The starting design is a nanobody modelled against intraflagellar transport 80 from Deuterostomia, or possibly one domain of it, and it rests all three CDR loops on a surface of target loops and strands. Every structure and outcome described here is a computational prediction, and none comes from an assay.

Target: MRLKISLLKEPKHQELVSCVGWTNAEELYSCSDDHQIVRWNLLTSETSQIVKLSDDIYPIDLHWFPKSLGTRKQTQAESFVLTSSDGKFHLISKLGRVEKSVEAHCGAVLAGRWNYEGTALVTVGEDGQVKIWSKTGMLRSTLAQQGIPVYSVAWDPDSEKVLYTAGKQLIIKPLQPNAKVLQWKAHDGIILKVDWNSVNDLILSAGEDCKYKVWDSYGRLLYNSQPHEHPITSVAWAPDGELFAVGSFHTLRLCDKTGVS

Starting nanobody: QVQLQESGGGLVQPGGSLRLSCAASGFLFRLSAMNWVRQAPGEGREWVSSIGISGAFIYYADSVKGRFTIARDNVKNTLYLLMDSLKSDDTAVYYCARSLGFDPRDLSDYDSWGQGTQVTVSS

Here is the predicted structure of the unmutated complex.
């Protein structure tokens, strides 16, 4: 299957994209420094503002609460977690109302991810901690403490393990006590972003070595990109696991699941 | 590759002020903690100040508290050190630097250094 690479147009130089992700198979979302969350329609190339945040929230990462993917239509309480540089995360309704703010880390909260079932939230931060929370924002445990910032985190498809960054290394740590931890050097620079897709069970990583890489769930390398001109600051799988997006300064690319761009 | 370039050093009289700047490129500056470190003649490097990703997480060495102010401009990718009430003990080469570790006082965890800018306090 040949992949066509598309460069998505972004607003000009005045906005710095801090996060990218998928709301569904045909939509991306992004955060920017102007306290906006923007939706991108991939079919029409149109954008729209989803939420305007208050001026005292400095977003770093955003993750939507998981939806049912079945054919059942539900009255959705679409909500998301937003992590911020002041050590907090916020549980925010679809209308932009902050429902709860939690003091989570010393230093910035660099990433947050709901597990696939929506029963738990994992956060990571500048303080090197990996923390597990209930869906209402109550701390359940501290899974790990690194001696360096943890930039990104993901759940495995079964919500039994957590993948997180540690400098140039990736770590997969099970929630079960005393289970084996998998750890390997994945990049030649700091790893900035990871994603683990529940459909294809593949891991995506990217960072300051200007590369993105695709791994299986055992840490075996499946694809190693050529170096890009700049650090890769965002990666995200499409929900169906057939494509992923790769973001750098002013650029966004779509690649197939084998990493061919 | 990380590149850090300091400027703004010079000769100043005791009690004077200087503002140092550090232009950064080749990494995601706005998501990196940044540091100032100095080295007096014939001495080891001494941590001066650190600023986290959030402006709320700022640290100073005891020897400079109340006199120095660290700041960052994430749009211009620039780190600053405003030095007031300078003393002869502040004479040093000042480096901007990035640490990969949690403790900015552990200089073995620093991965990137600028060339340094000379500050001389003399009269």

Numbering runs sequentially along each chain, without an antibody scheme. In CDR1, L28 lies against target T233, R30 meets target S18, and the backbone of L31 hydrogen-bonds to target Y151. In CDR2, I53 sits against target L110 and E126, and F57 covers target G107. In CDR3, R98 forms a salt bridge with target E208, while L100 and F102 lean on target I190 and D127, respectively. Each design is made from the best so far, called the reference, and compared with it.

With L100Y and D103S in CDR3, predicted affinity is essentially unchanged. Tyrosine meets target I190 as leucine did, and neither aspartate nor serine at 103 holds a lasting contact. The starting design remains the reference.

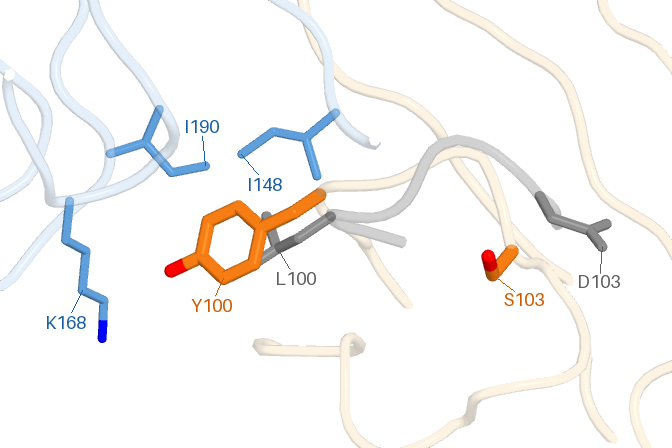
L100Y and D103S near target I148, K168 and I190, with old side chains in gray, new ones in orange and target residues in blue. The close-ups each come from a single predicted structure, whose polar contacts are dashed; some don't hold up in repeat predictions, and the text doesn't count them.

The pair G26L and I53D is predicted to destabilize the complex severely and is discarded. G26 only grazed target P231, whereas I53 lay against target L110 and E126, and the mutant cannot be placed reliably. An aspartate beside E126 would plausibly be repelled, although the loss of a flexible glycine in CDR1 may also contribute.

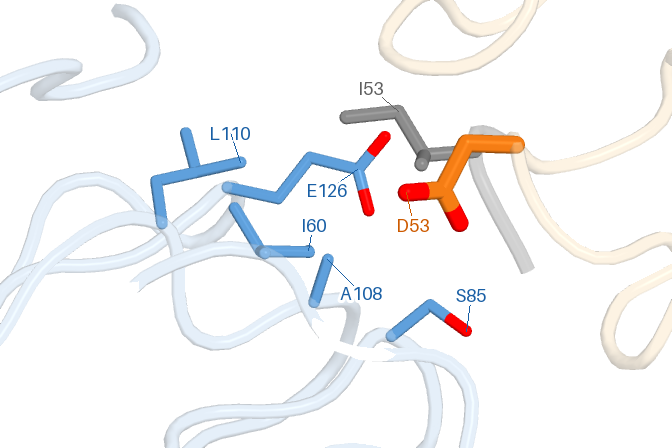
I53D among target I60, S85, A108, L110 and E126.

G52K, in CDR2, is predicted to strengthen binding. Glycine scarcely reached target E126, but lysine lies against it, probably offering both added surface and a complementary charge. Binder L28 also gains a contact with target L192. This design becomes the reference.

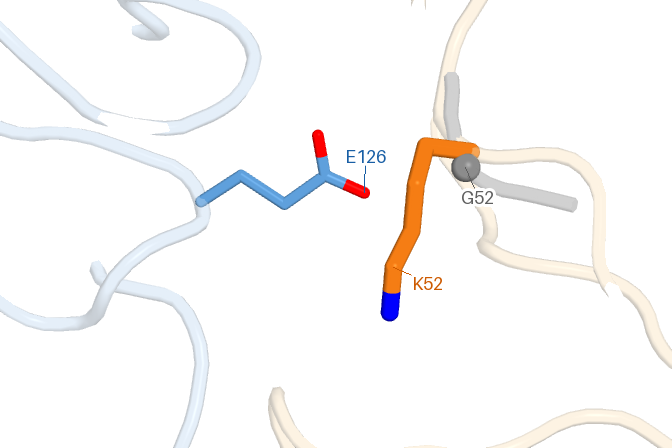
G52K beside target E126.

When F27Y and F57K are made together, predicted affinity decreases, and neither is kept. Binder F27 skimmed target E208, P231 and F249, and the tyrosine settles more closely against E208. Lysine at 57, however, gives up the contact with target G107. A glycine leaves its backbone exposed for a flat ring to cover, so the missing ring is a plausible cause.

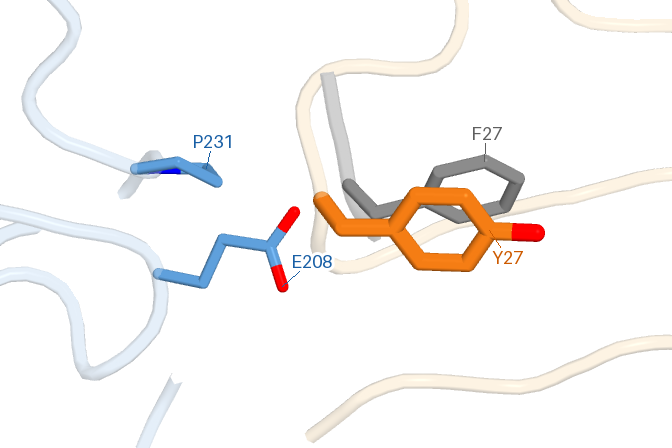
F27Y near target E208 and P231.

Combining L28T, F57W and R98L is predicted to weaken binding greatly, so the reference stands. The original residues engaged target L192 and T233 from CDR1, G107 from CDR2 and E208 from CDR3, and the mutant has no dependable binding mode. Leucine cannot form arginine's salt bridge, but with all three loops altered, no single mutation can be blamed.

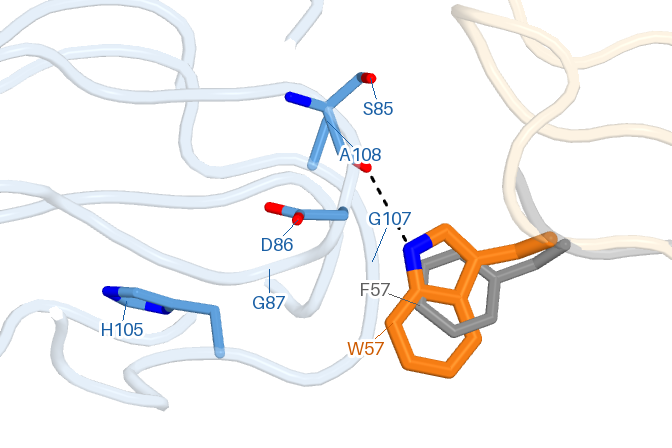
F57W near target D86, H105, G107 and A108.

K52G with F57Y is predicted to destabilize the complex and is not carried forward. The restored glycine again makes only marginal contact with target E126, and tyrosine fails to hold the phenylalanine's place on target G107. Undoing the earlier gain at 52 could explain the result, leaving the cost of the tyrosine uncertain.

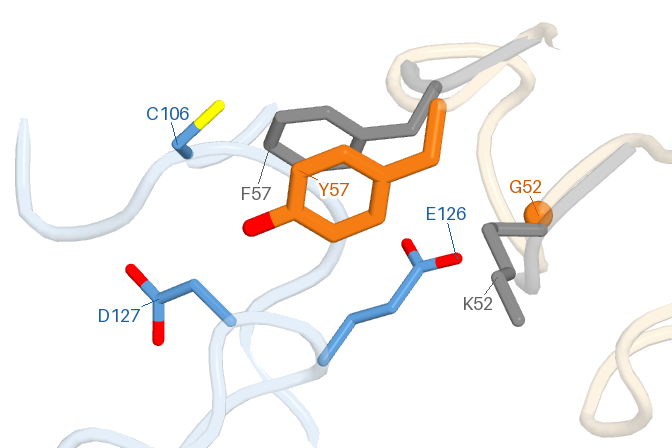
F57Y and K52G near target C106, E126 and D127, with the old binder laid onto the new pose.

Together, F57W, G101A and D109N are predicted to stabilize the complex. Tryptophan keeps the contact with target G107 and extends to D86 and C106. Alanine at 101 brushes target P149 as well as the G147 and I148 that glycine grazed, while position 109 has no stable contact before or after. The broader ring is the likeliest source of the gain, though it is not tested alone. All three mutations enter the reference.

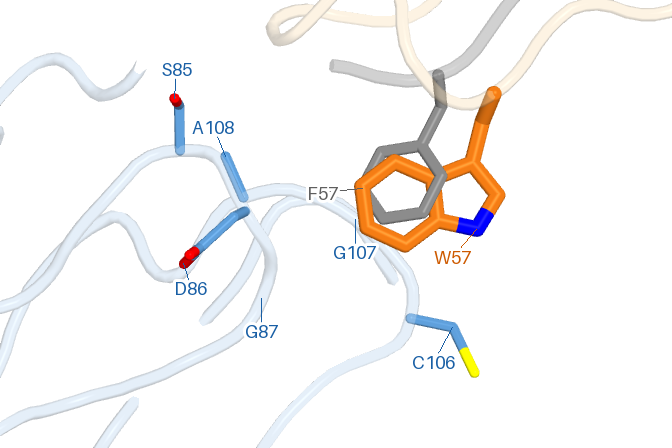
F57W near target D86, G87, C106 and G107.

For the design with W57H, L100Y and A101F, predicted affinity decreases, and the reference is retained. The smaller histidine loses target D86 and C106 and hardly reaches G107. Y100 adds target I148 to the existing contact with I190, but F101 only grazes target G147. Neighbouring binder F102 loses both its contact with target D127 and a backbone-to-backbone hydrogen bond with G147, which suggests that the added bulk displaces CDR3.

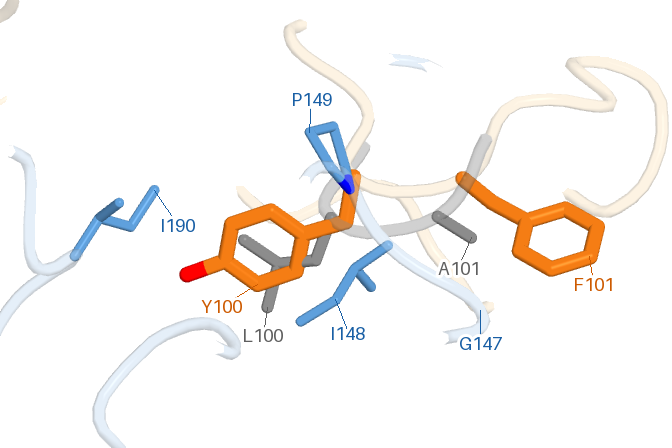
L100Y and A101F near target G147, I148, P149 and I190.

R98Y alone is predicted to weaken binding sharply and is dropped. The salt bridge to target E208 gives way to glancing contacts with I190 and E208. Since nothing else is mutated, this is good evidence that the charge pair anchors CDR3 and that a neutral ring cannot stand in for it.

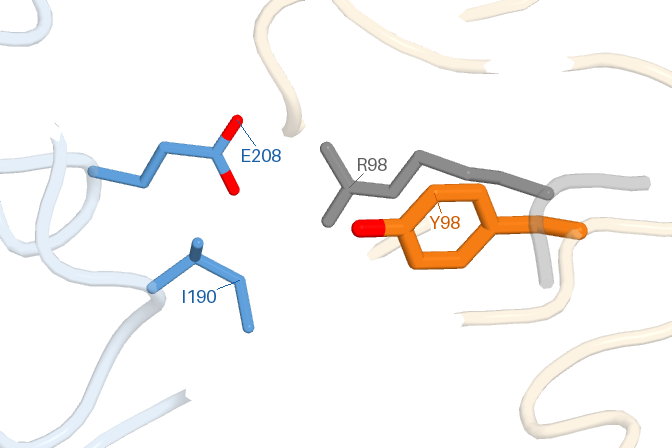
R98Y beside target I190 and E208.

With G55S and A56S in CDR2, predicted affinity increases, and both serines join the reference. Neither position holds a steady contact with the target before or after. The contact between binder R30 and target S18, present at the start but since lapsed, returns. An effect on loop shape is possible, but the local contacts do not explain the gain.

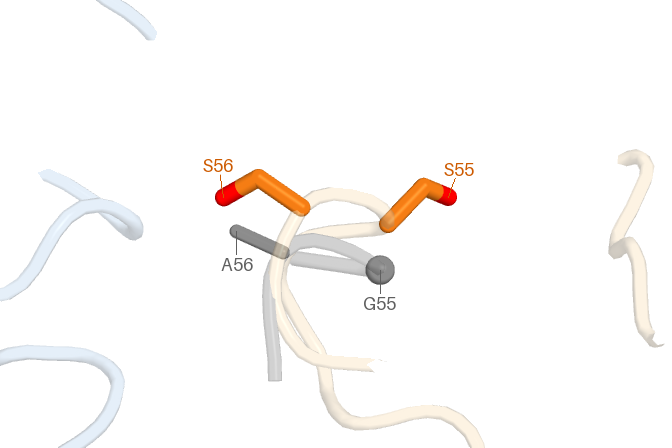
G55S and A56S, with no target residue close enough to be drawn.

L100V leaves predicted affinity about level, and the reference keeps leucine. The shorter valine lets go of target I190 and only skims I148 and P149, so the contact with I190 appears to contribute little.

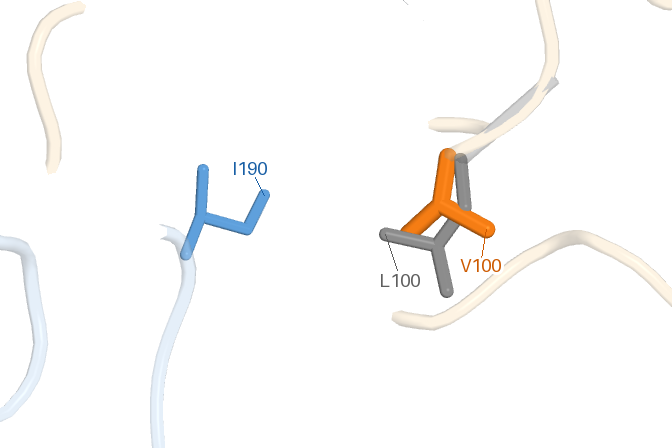
L100V near target I190.

I53R is predicted to destabilize the complex greatly and is rejected. In the reference, I53 nestles against target A108 and E126 and hydrogen-bonds to E126 through its backbone. With arginine, no reliable arrangement emerges. Although a positive charge might seem to suit the glutamate, this largely nonpolar site probably cannot accommodate a long, charged side chain.

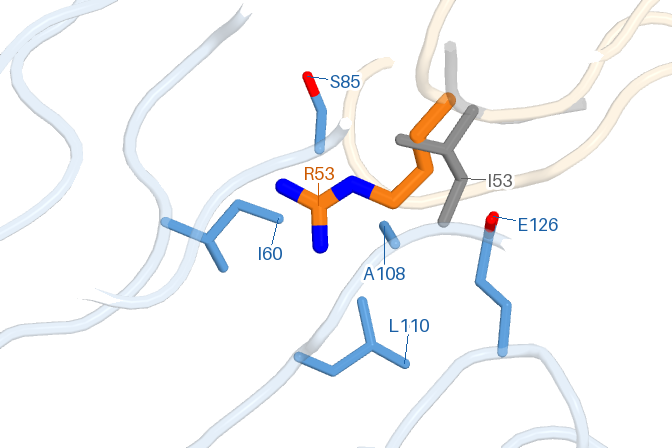
I53R among target I60, S85, A108, L110 and E126.

F27Y on its own makes no appreciable difference to predicted affinity and is not adopted. Either ring lies at the fringe of target E208, P231 and F249. This points to F57K as the cause of the earlier loss when the two were paired, although the reference has changed since then.

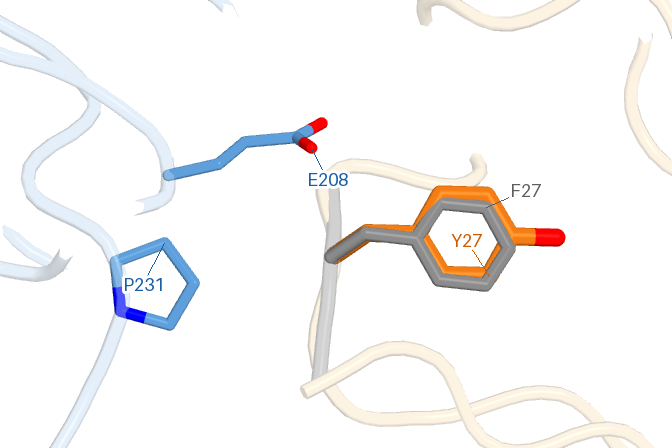
F27Y beside target E208 and P231.

R30P combined with W57H is predicted to weaken binding, and both are set aside. Proline loses the arginine's contact with target S18 and may also constrain the CDR1 backbone. Histidine loses the tryptophan's hold on target D86 and G107. Either mutation could account for the decline.

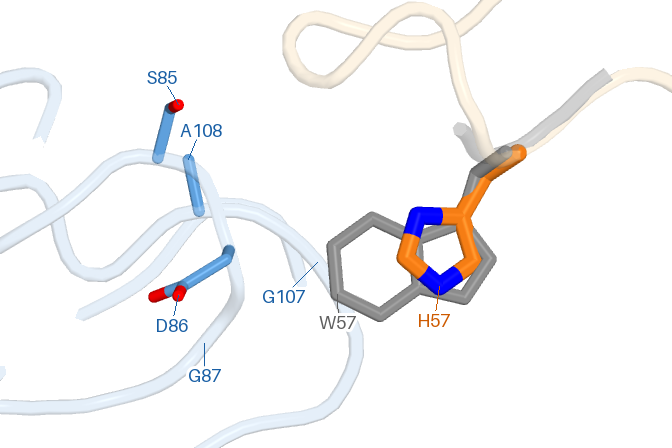
W57H near target S85, D86, G87, G107 and A108.

With R30F and I53E, predicted affinity decreases steeply, and the reference is unchanged. R30 met target S18 and I53 met target A108 and E126, but the mutant's position is too uncertain to assign new contacts. The effect of R30F cannot be separated out. Still, glutamate at 53 follows the pattern of aspartate and arginine, consistent with a site that disfavors charge of either sign.

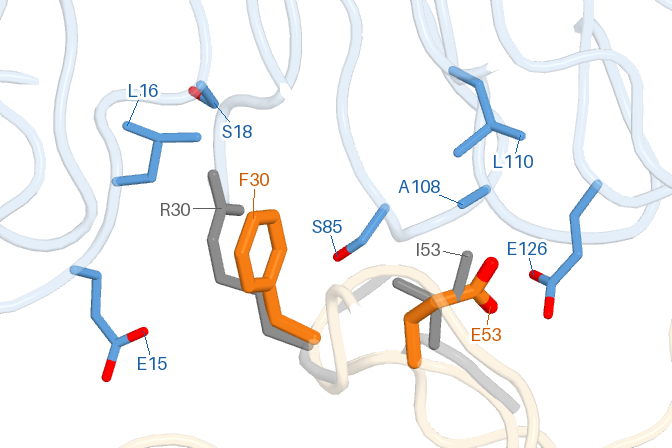
R30F and I53E near target S18, A108, L110 and E126, with the variant laid onto the earlier design's pose.

A33G with S54T is predicted to destabilize the complex, so neither is retained. Binder position 33 still grazes target E126, and threonine meets target S85 as serine did. The visible loss is nearby, where binder W57 parts from target D86. The extra methyl group at 54 or a looser backbone at 33 may shift the ring.

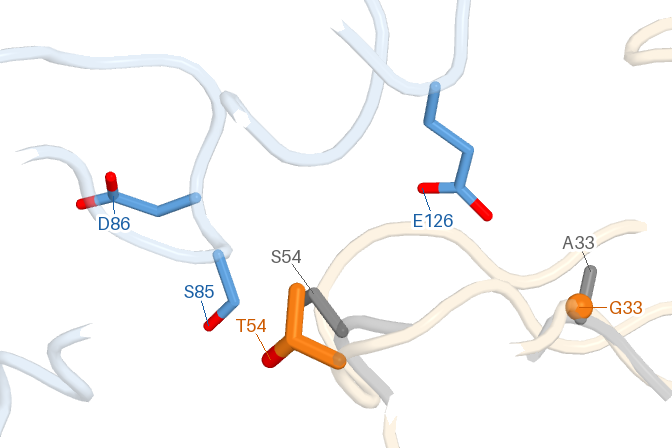
S54T and A33G near target S85, D86 and E126.

The best design overall carries G52K, G55S, A56S, F57W, G101A and D109N. Its interface is modelled with confidence, and it is predicted to bind far more strongly than the starting nanobody.

Final nanobody: QVQLQESGGGLVQPGGSLRLSCAASGFLFRLSAMNWVRQAPGEGREWVSSIKISSSWIYYADSVKGRFTIARDNVKNTLYLLMDSLKSDDTAVYYCARSLAFDPRDLSNYDSWGQGTQVTVSS

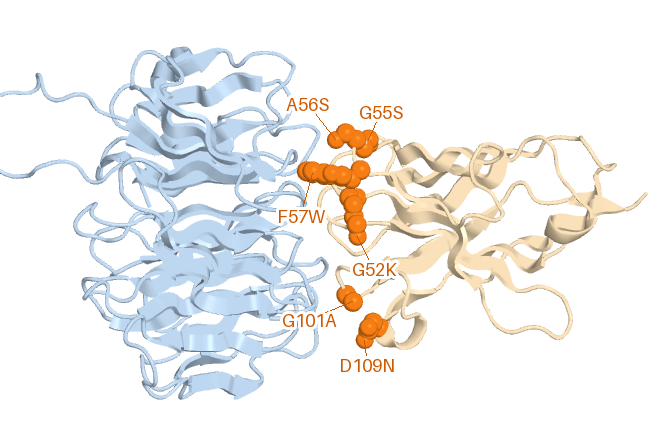
The whole final complex, with the target in pale blue, the binder in pale orange and side chains that differ from the start as orange spheres.

The predictions favor a binder that meets the target's glutamates with positive side chains, R98 at target E208 and K52 at target E126. They also favor a nonpolar isoleucine at 53, against target A108 and E126, and a broad aromatic ring at 57, preferably tryptophan, across target D86 and G107. Backbone hydrogen bonds from binder L31 to target Y151 and from binder F102 to target G147 support this core, as do the contacts of binder L28, R30 and S54 with target T233, S18 and S85. The serines at 55 and 56 are favored as a pair, apparently indirectly, while position 27 tolerates tyrosine and position 100 tolerates valine or tyrosine.

The clearest things to avoid are a charge at binder position 53 and the loss of arginine at 98. Less certainly, because the evidence comes from combined mutations, the predictions also disfavor histidine or lysine at 57, a bulky residue at 101, proline at 30, and glycine at 33 together with threonine at 54.